# Side-chain replacements in a minibinder against a carrier domain-containing protein

The target is a carrier domain-containing protein, or possibly one domain of it. The binding site is a mostly helical surface with a short stretch of loop, mixing hydrophobic, small polar and acidic side chains.

Target sequence: MTASRPLPGDQAETEIRGWLIDRLSESLSRPRHEINPDMPFIECGLDSVAALSLFGDIEEKFGLYLEPAIAWEYHPTVTAMAAYLASEAGASA

Starting binder, 87 residues: HNNTPEGKRLRRRRSLIEFLHAVARDLLKMADDLGGHTSNAPETERLARQVAEAEKMTDQELIDMRRKLYRVSKKLNADAAAVAAAQ

Co-folded model of the target and the binder:
Amino acid sequence: MTASRPLPGDQAETEIRGWLIDRLSESLSRPRHEINPDMPFIECGLDSVAALSLFGDIEEKFGLYLEPAIAWEYHPTVTAMAAYLASEAGASA
Amino acid sequence: HNNTPEGKRLRRRRSLIEFLHAVARDLLKMADDLGGHTSNAPETERLARQVAEAEKMTDQELIDMRRKLYRVSKKLNADAAAVAAAQ
């Protein structure tokens, strides 16, 4: 067992992943356990308004810009987006 | 070709414009479905008309439009939630 003194991003990444799952659960009207964090957002059944709401909520929470095309191209899943956002929060801190 | 940095930027810009068109259409439908249960249809219609001119917008103006659509979407979602709670 490694002494878990991870970079601050590991805890933030886990918390951000949970927050993103909550947002998707709300947007899709599905329970959290039905949210696959490794499924691309474009395959989750997000319509355009749900995608708008998700990215706007992220921008408000983290104080940054997301272009939807960039988000889906580079950070297409909850898991990938959480890692990106954790890295951005750590760099900004 | 589209593999250059400039080509990638133009593809991303086109994708954003297509996204704004889709959002505006869906928000208009949402407002229409809510009918008298929302006072936000005129703002939604005004923004949708502006989105029809998205190809004339700068990149910053497109980002600003996305934010305006986000704000009106929150109002329409709140209206929809109020209707659901009254059921």

All structures and binding effects here come from computer modelling, and none is measured.

The binder meets the target with helices 1 and 3. Helix 1 lies against target S48, V49, A51, L52, P68 and I70. Helix 3 shares target L52 and P68, and also covers the stretch from S53 to E60 and the loop at Y65. Each design is made from the best one so far, which I call the baseline.

## Design 1: R25->N

Binder R25, on helix 1, has no stable contact with the target. Predicted binding by the R25->N variant resembles that of the baseline. Asparagine finds no partner either, which probably explains why losing the charge matters so little. The baseline stays.

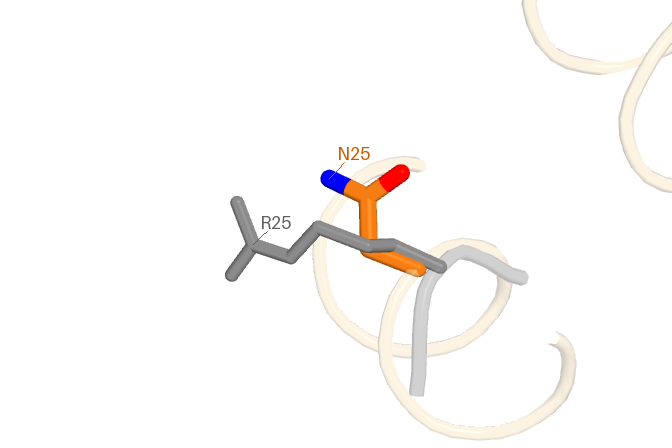
R25->N, with the old side chain gray and the new one orange; target residues, blue in close-ups, are too distant to appear here. The close-ups each come from a single predicted structure, whose polar contacts are dashed; some don't hold up in repeat predictions, and the text doesn't count them.

## Design 2: I63->L

Binder I63, on helix 3, rests against target Y65. I63->L yields a binder predicted to be about equivalent to the baseline. Leucine keeps that contact and reaches target E67, while binder R12 and R67 gain salt bridges to target E67 and E59, and R12 leaves target I70. These shifts bring no clear benefit, so isoleucine stays.

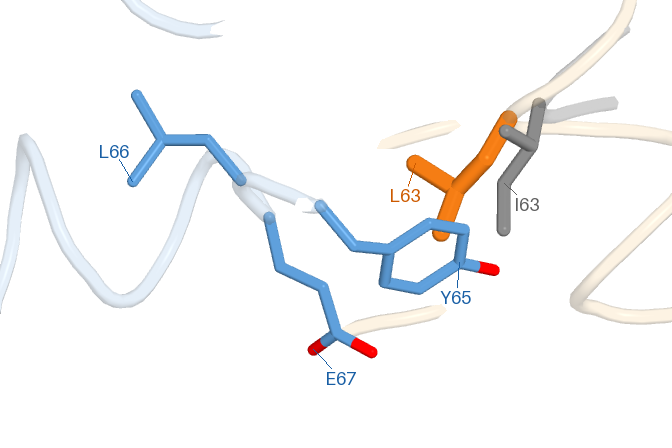
I63->L beside target Y65, L66 and E67.

## Design 3: Q60->I + Y70->T

On binder helix 3, Q60 has no lasting target contact, whereas Y70 lies across target L52, S53, G56 and E60 and hydrogen-bonds to D57 and E60. The modelled outcome is a greatly destabilized complex, with no reliable placement of the binder. Threonine is probably too short to do tyrosine's job, though the two replacements are not separated.

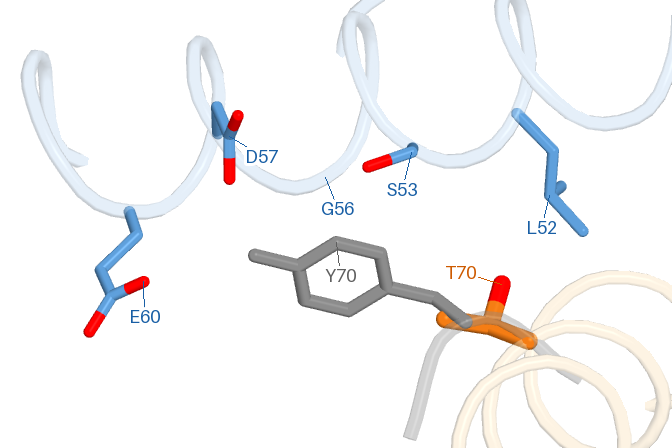
Y70->T with target L52, S53, G56, D57 and E60.

## Design 4: F19->Y + L69->E + S73->E

Binder F19, on helix 1, nestles among target S48, A51, L52 and P68. On helix 3, L69 grazes target L52, and S73 grazes target V49, L52 and S53. The combination sharply weakens predicted binding and leaves the bound arrangement uncertain. Putting a hydroxyl and two carboxylates near a largely hydrophobic patch plausibly carries a heavy desolvation cost.

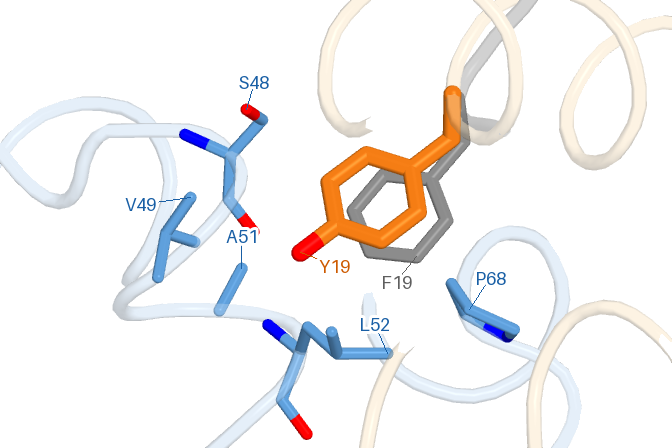
F19->Y, overlaid on the earlier pose, with target S48, V49, A51, L52 and P68.

## Design 5: D26->Y + N77->R

Binder D26, on helix 1, hydrogen-bonds to target S48 but sits near the like charge of target D47. Binder N77, on helix 3, brushes target S53. Computed binding by this variant trails the baseline by a wide margin. No dependable pose emerges, so crowding by the larger side chains is only a guess.

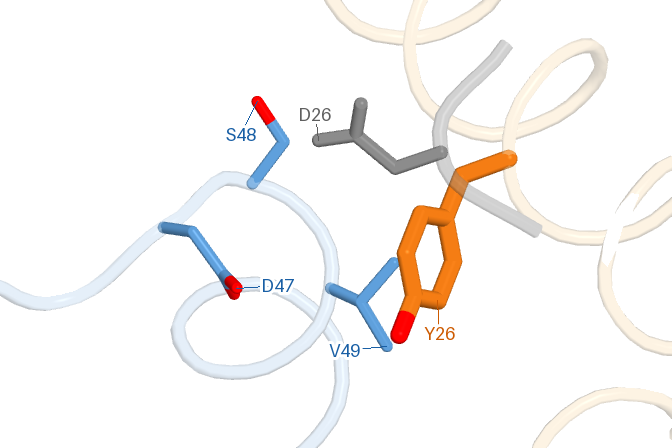
D26->Y near target D47, S48 and V49.

## Design 6: R12->A

Binder R12, on helix 1, leans on target I70. R12->A gives a binder expected to perform much like the baseline, and it is not kept. Alanine touches target P68 and A69 instead, while binder R66 loses contact with target P68. The long, charged side chain appears dispensable in this background.

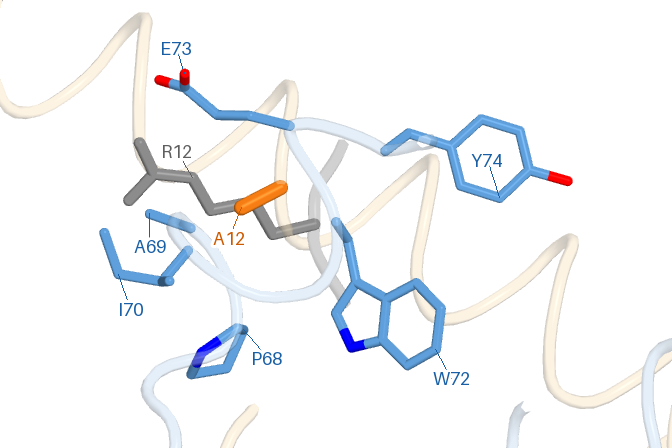
R12->A with target P68, A69, I70, W72, E73 and Y74.

## Design 7: Y70->K

Binder Y70, which covers target L52, S53 and G56 and hydrogen-bonds to D57 and E60, is now replaced alone. In the model, Y70->K destabilizes the complex. Lysine retains only the contact with target L52 and forms no salt bridge to the nearby acids. Despite some new packing by helix 1, a positive charge seems a poor substitute for the ring and its hydroxyl.

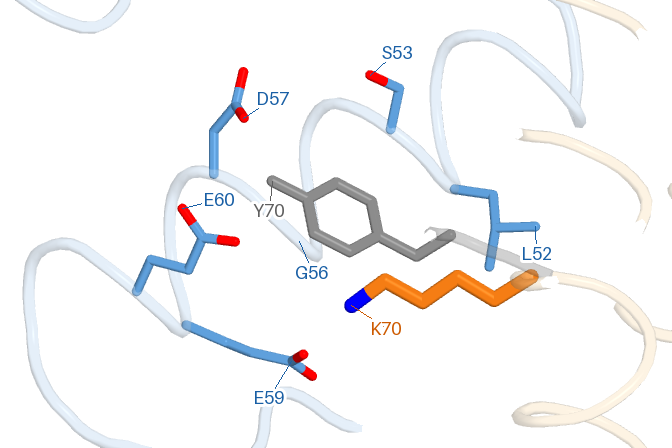
Y70->K with target L52, S53, G56, D57, E59 and E60.

## Design 8: A22->R + K74->P

Binder A22, on helix 1, makes a backbone hydrogen bond to target S48, and K74, on helix 3, has no consistent partner. The pair weakens predicted binding. Arginine only skims target S48, without the hydrogen bond, and proline makes no stable contact. The lost bond could be responsible, as could proline distorting helix 3.

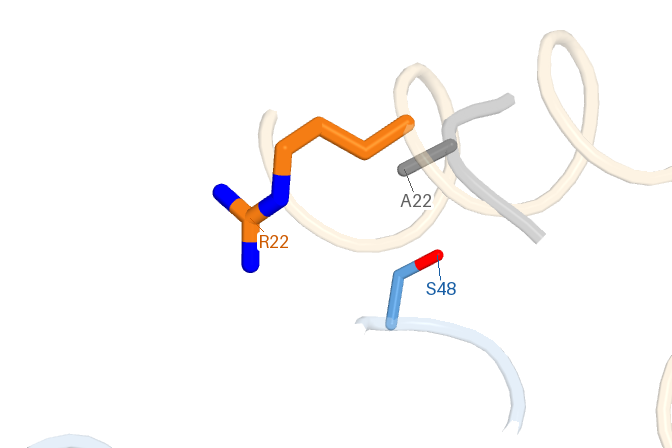
A22->R next to target S48.

## Design 9: F19->M + K74->M

Binder F19 fills the space between target S48, A51, L52 and P68, while binder K74 has no firm contact. Predicted binding by the double methionine variant falls far below the baseline, and the model cannot settle on a pose. As in design 4, losing phenylalanine is the likely cause, although neither design isolates it.

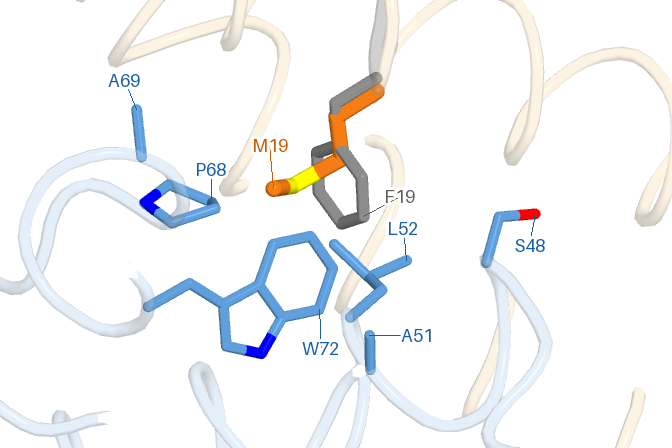
F19->M, overlaid on the earlier pose, with target S48, A51, L52, P68, A69 and W72.

## Design 10: S15->V

Binder S15, on helix 1, only just reaches target A69. S15->V yields a binder predicted to be tighter. Valine sits against target P68 and A69, binder F19 gains contact with target F55, and binder R12 forms a salt bridge to target E67. A small hydrophobic group probably suits this nonpolar spot better than a hydroxyl does. The baseline now carries V15.

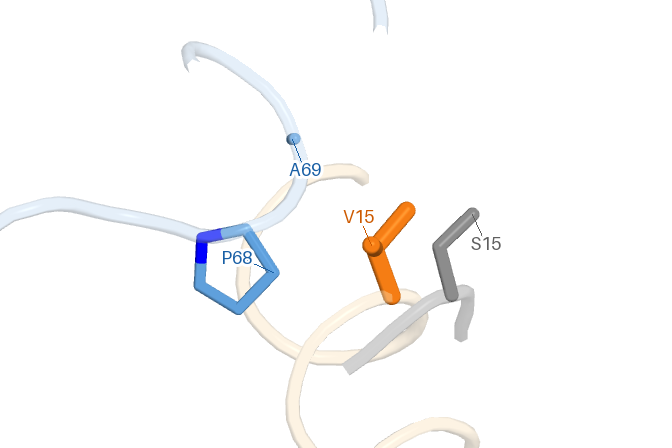
S15->V with target P68 and A69.

## Design 11: V15->G + A22->E + Q60->R

In this baseline, binder V15 covers target P68 and A69, binder A22 lightly touches target S48, and binder Q60 is unengaged. The computed outcome is a less stable complex. Glutamate lies against target S48, but glycine loses valine's contacts, and those gained with target E67 and F55 disappear too. This fits a need for packing at position 15, though the other replacements may contribute.

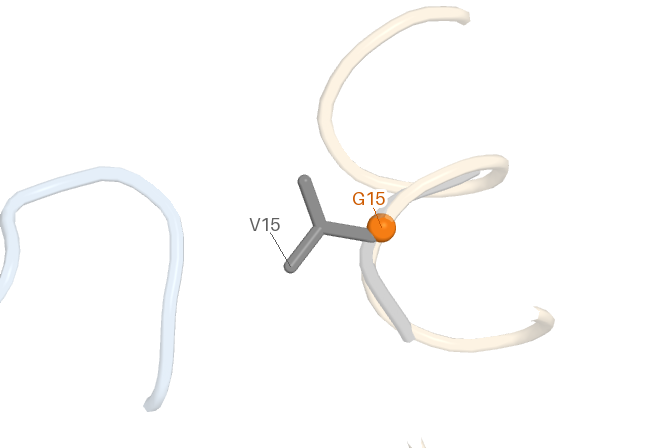
V15->G, with the old binder overlaid on the new pose and no target residue near enough to draw.

## Design 12: A22->H + Y70->W

Binder A22 is in marginal contact with target S48, and binder Y70 both packs and hydrogen-bonds around target L52 to E60. A22->H + Y70->W greatly weakens modelled binding. H22 makes a backbone hydrogen bond to target S48. Tryptophan still covers target L52, S53 and G56 but loses the bonds to D57 and E60. Aromatic packing alone therefore seems insufficient, although histidine may share the blame.

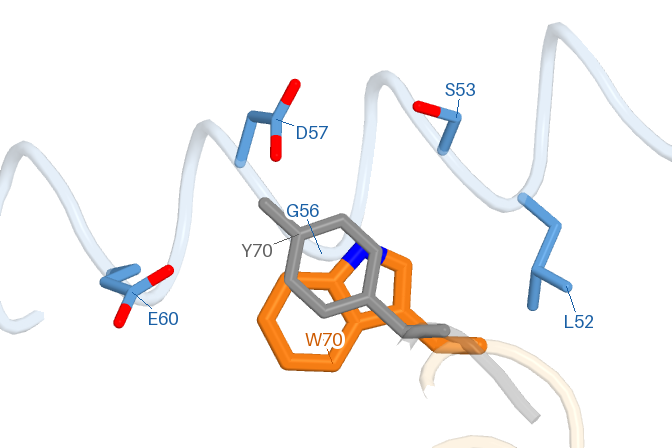
Y70->W with target L52, S53, G56, D57 and E60.

## Design 13: V15->P + V23->K

Both valines are on binder helix 1, with V15 against target P68 and A69, and V23 against target S48 and L52. Expected binding by this variant lags far behind the baseline, with no trustworthy pose to inspect. Proline may disrupt the helix, and lysine would bring a charge up to the hydrophobic target L52.

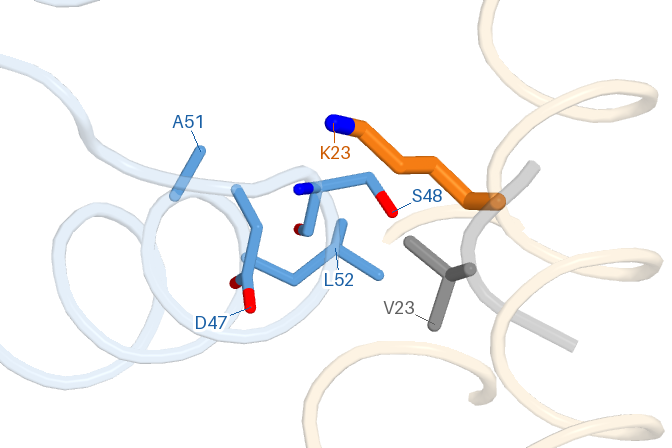
V23->K with target D47, S48, A51 and L52.

## Design 14: R12->K + L69->Y + Y70->L

Binder R12 pairs with target E67 and touches A69 and I70. Binder L69 grazes target L52, while Y70 spans the target surface from there to D57 and E60. Together the replacements yield a much looser binder in the prediction. Lysine keeps the salt bridge, and Y69 remains marginal. L70 touches only target L52 and G56, and binder I63 and R66 come off target Y65. Losing tyrosine's hydrogen bonds is again a likely contributor.

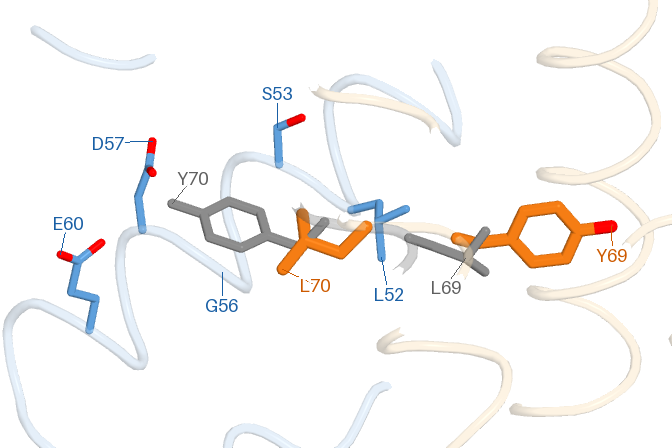
L69->Y + Y70->L with target L52, S53, G56, D57 and E60.

## Design 15: H1->N + R66->Q

Binder H1 lies in the terminal loop, without a regular target contact. Binder R66, on helix 3, touches target L52 and Y65, forms a salt bridge to E59 and hydrogen-bonds to the backbone of target L66. The predicted outcome is a more stable complex, and both replacements join the baseline.

Glutamine gives up the salt bridge and engages only target Y65, through packing and a hydrogen bond. Since N1 stays unengaged, a better fit of glutamine against the target loop is a plausible reason, but it is not tested alone.

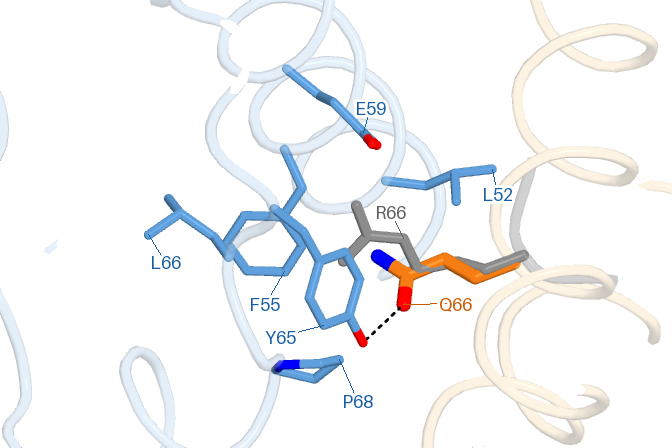
R66->Q with target L52, F55, E59, Y65, L66 and P68.

## Design 16: R12->W + L27->M

On binder helix 1, R12 pairs with target E67 and touches A69, while L27 rests on target V49. R12->W + L27->M weakens computed binding. Tryptophan lies on target A69 and I70 without the salt bridge. M27 only brushes target V49 and L52, though binder M30 now reaches V49. Since alanine is tolerated at position 12 in design 6, tryptophan's bulk or looser packing at 27 may matter more than the lost charge.

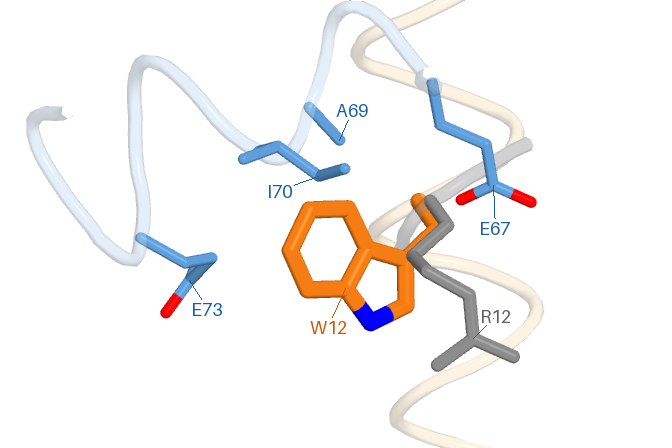
R12->W with target E67, A69, I70 and E73.

## Design 17: R11->Y + E53->G + N77->H

Binder R11, on helix 1, forms a salt bridge to target E73. Binder E53, on helix 2, has no persistent target contact, and binder N77 skims target S53. Predicted binding by this variant surpasses that of the baseline, so all three replacements are carried forward. Y11 merely grazes target A69, H77 grazes target V49, and G53 remains unengaged. These contacts do not explain the gain.

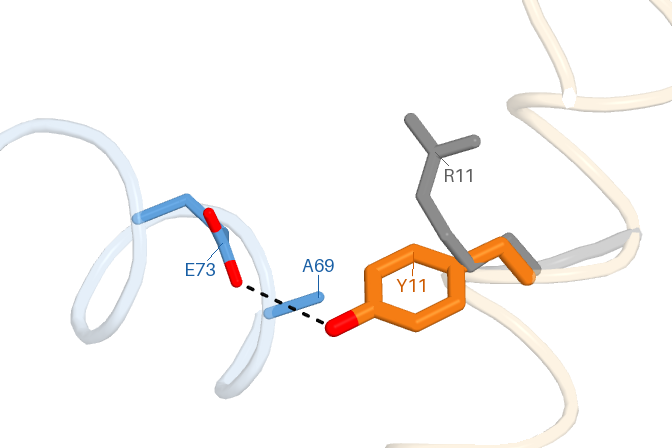
R11->Y with target A69 and E73.

## Design 18: V23->Y + Q66->W + H77->I

Binder V23 sits on target S48 and L52, Q66 hydrogen-bonds to target Y65, and H77 just reaches target V49. The replacements yield a binder modelled as far looser.

Y23 touches target V49 and L52, and I77 has no stable partner. W66 spreads over target L52, F55, G56, E59, L66 and P68 and hydrogen-bonds to the L52 backbone. Meanwhile, binder R12, V15 and F19 lose target E67, P68 and A51, respectively. The large rings may gain their contacts by displacing helix 1.

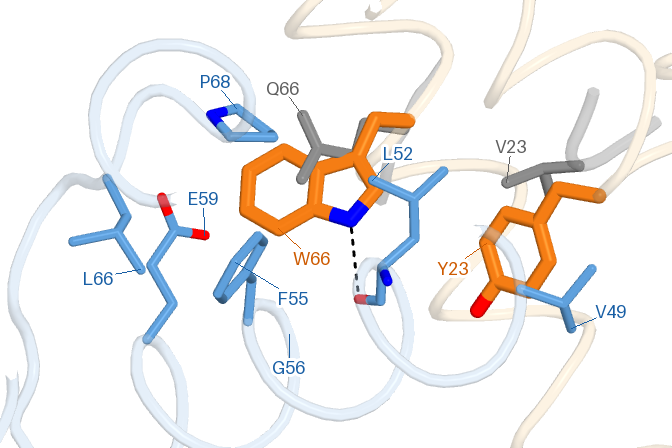
V23->Y + Q66->W with target V49, L52, F55, G56, E59, L66 and P68.

## Design 19: V23->T + D26->S

Binder V23 contacts target S48 and L52, while binder D26 now only skims target S48 and V49. The pair leaves the predicted stability of the complex about unchanged and is not kept. Threonine, similar in shape to valine, holds on to target L52, and serine remains peripheral. Compact side chains appear acceptable at both positions.

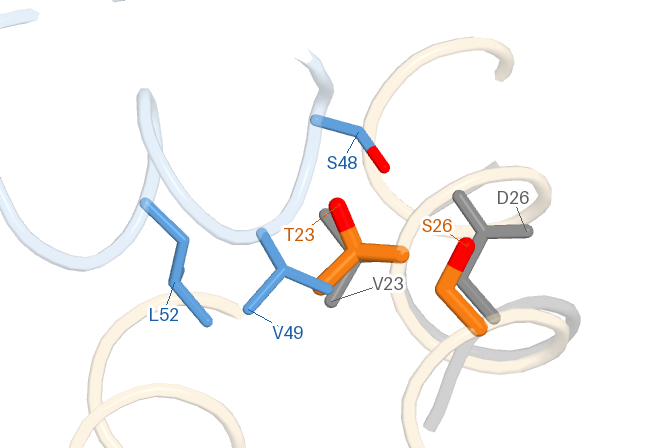
V23->T + D26->S with target S48, V49 and L52.

## The final design

The best overall is design 17, which carries H1->N + R11->Y + S15->V + E53->G + R66->Q + N77->H. Its predicted binding is far better than that of the starting binder, and its interface is modelled with confidence.

Final sequence: NNNTPEGKRLYRRRVLIEFLHAVARDLLKMADDLGGHTSNAPETERLARQVAGAEKMTDQELIDMQRKLYRVSKKLHADAAAVAAAQ

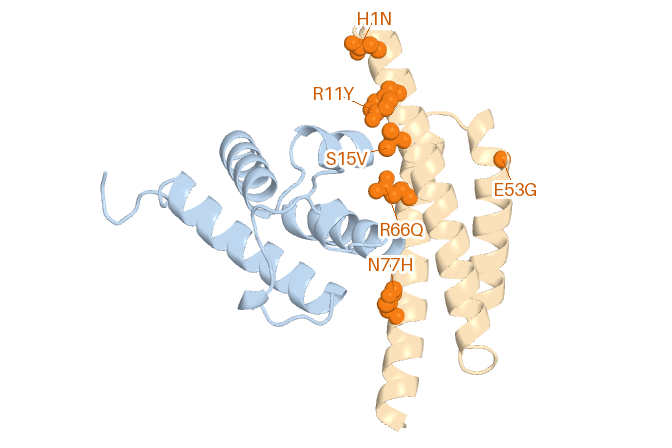
The whole final complex, with the target pale blue, the binder pale orange and side chains that differ from the start as orange spheres.

## What this target wants from a binder

The predictions favor a hydrophobic face on binder helix 1, centered on F19 among target S48, A51, L52, F55 and P68. Binder V15 and L16 cover target P68, V23 covers target L52, and L27 covers target V49. Valine at 15 is the only gain traced to a single replacement. Position 23 appears to need a compact side chain such as valine or threonine.

On helix 3, they favor tyrosine at 70, which combines packing with hydrogen bonds to target D57 and E60. Target Y65 is served by isoleucine or leucine at binder position 63 and, probably, glutamine at 66. In the final model, binder R12, R67 and K74 form salt bridges to target E67, E59 and E60. Charge pairs are an uncertain guide, though, since two improved designs each give one up.

The predictions argue against replacing binder Y70 or F19, although the F19 evidence comes only from combined replacements. With the same caveat, they disfavor prolines in the contacting helices, glycine at 15, new charges beside target L52, and bulky rings at binder positions 23, 26 and 66.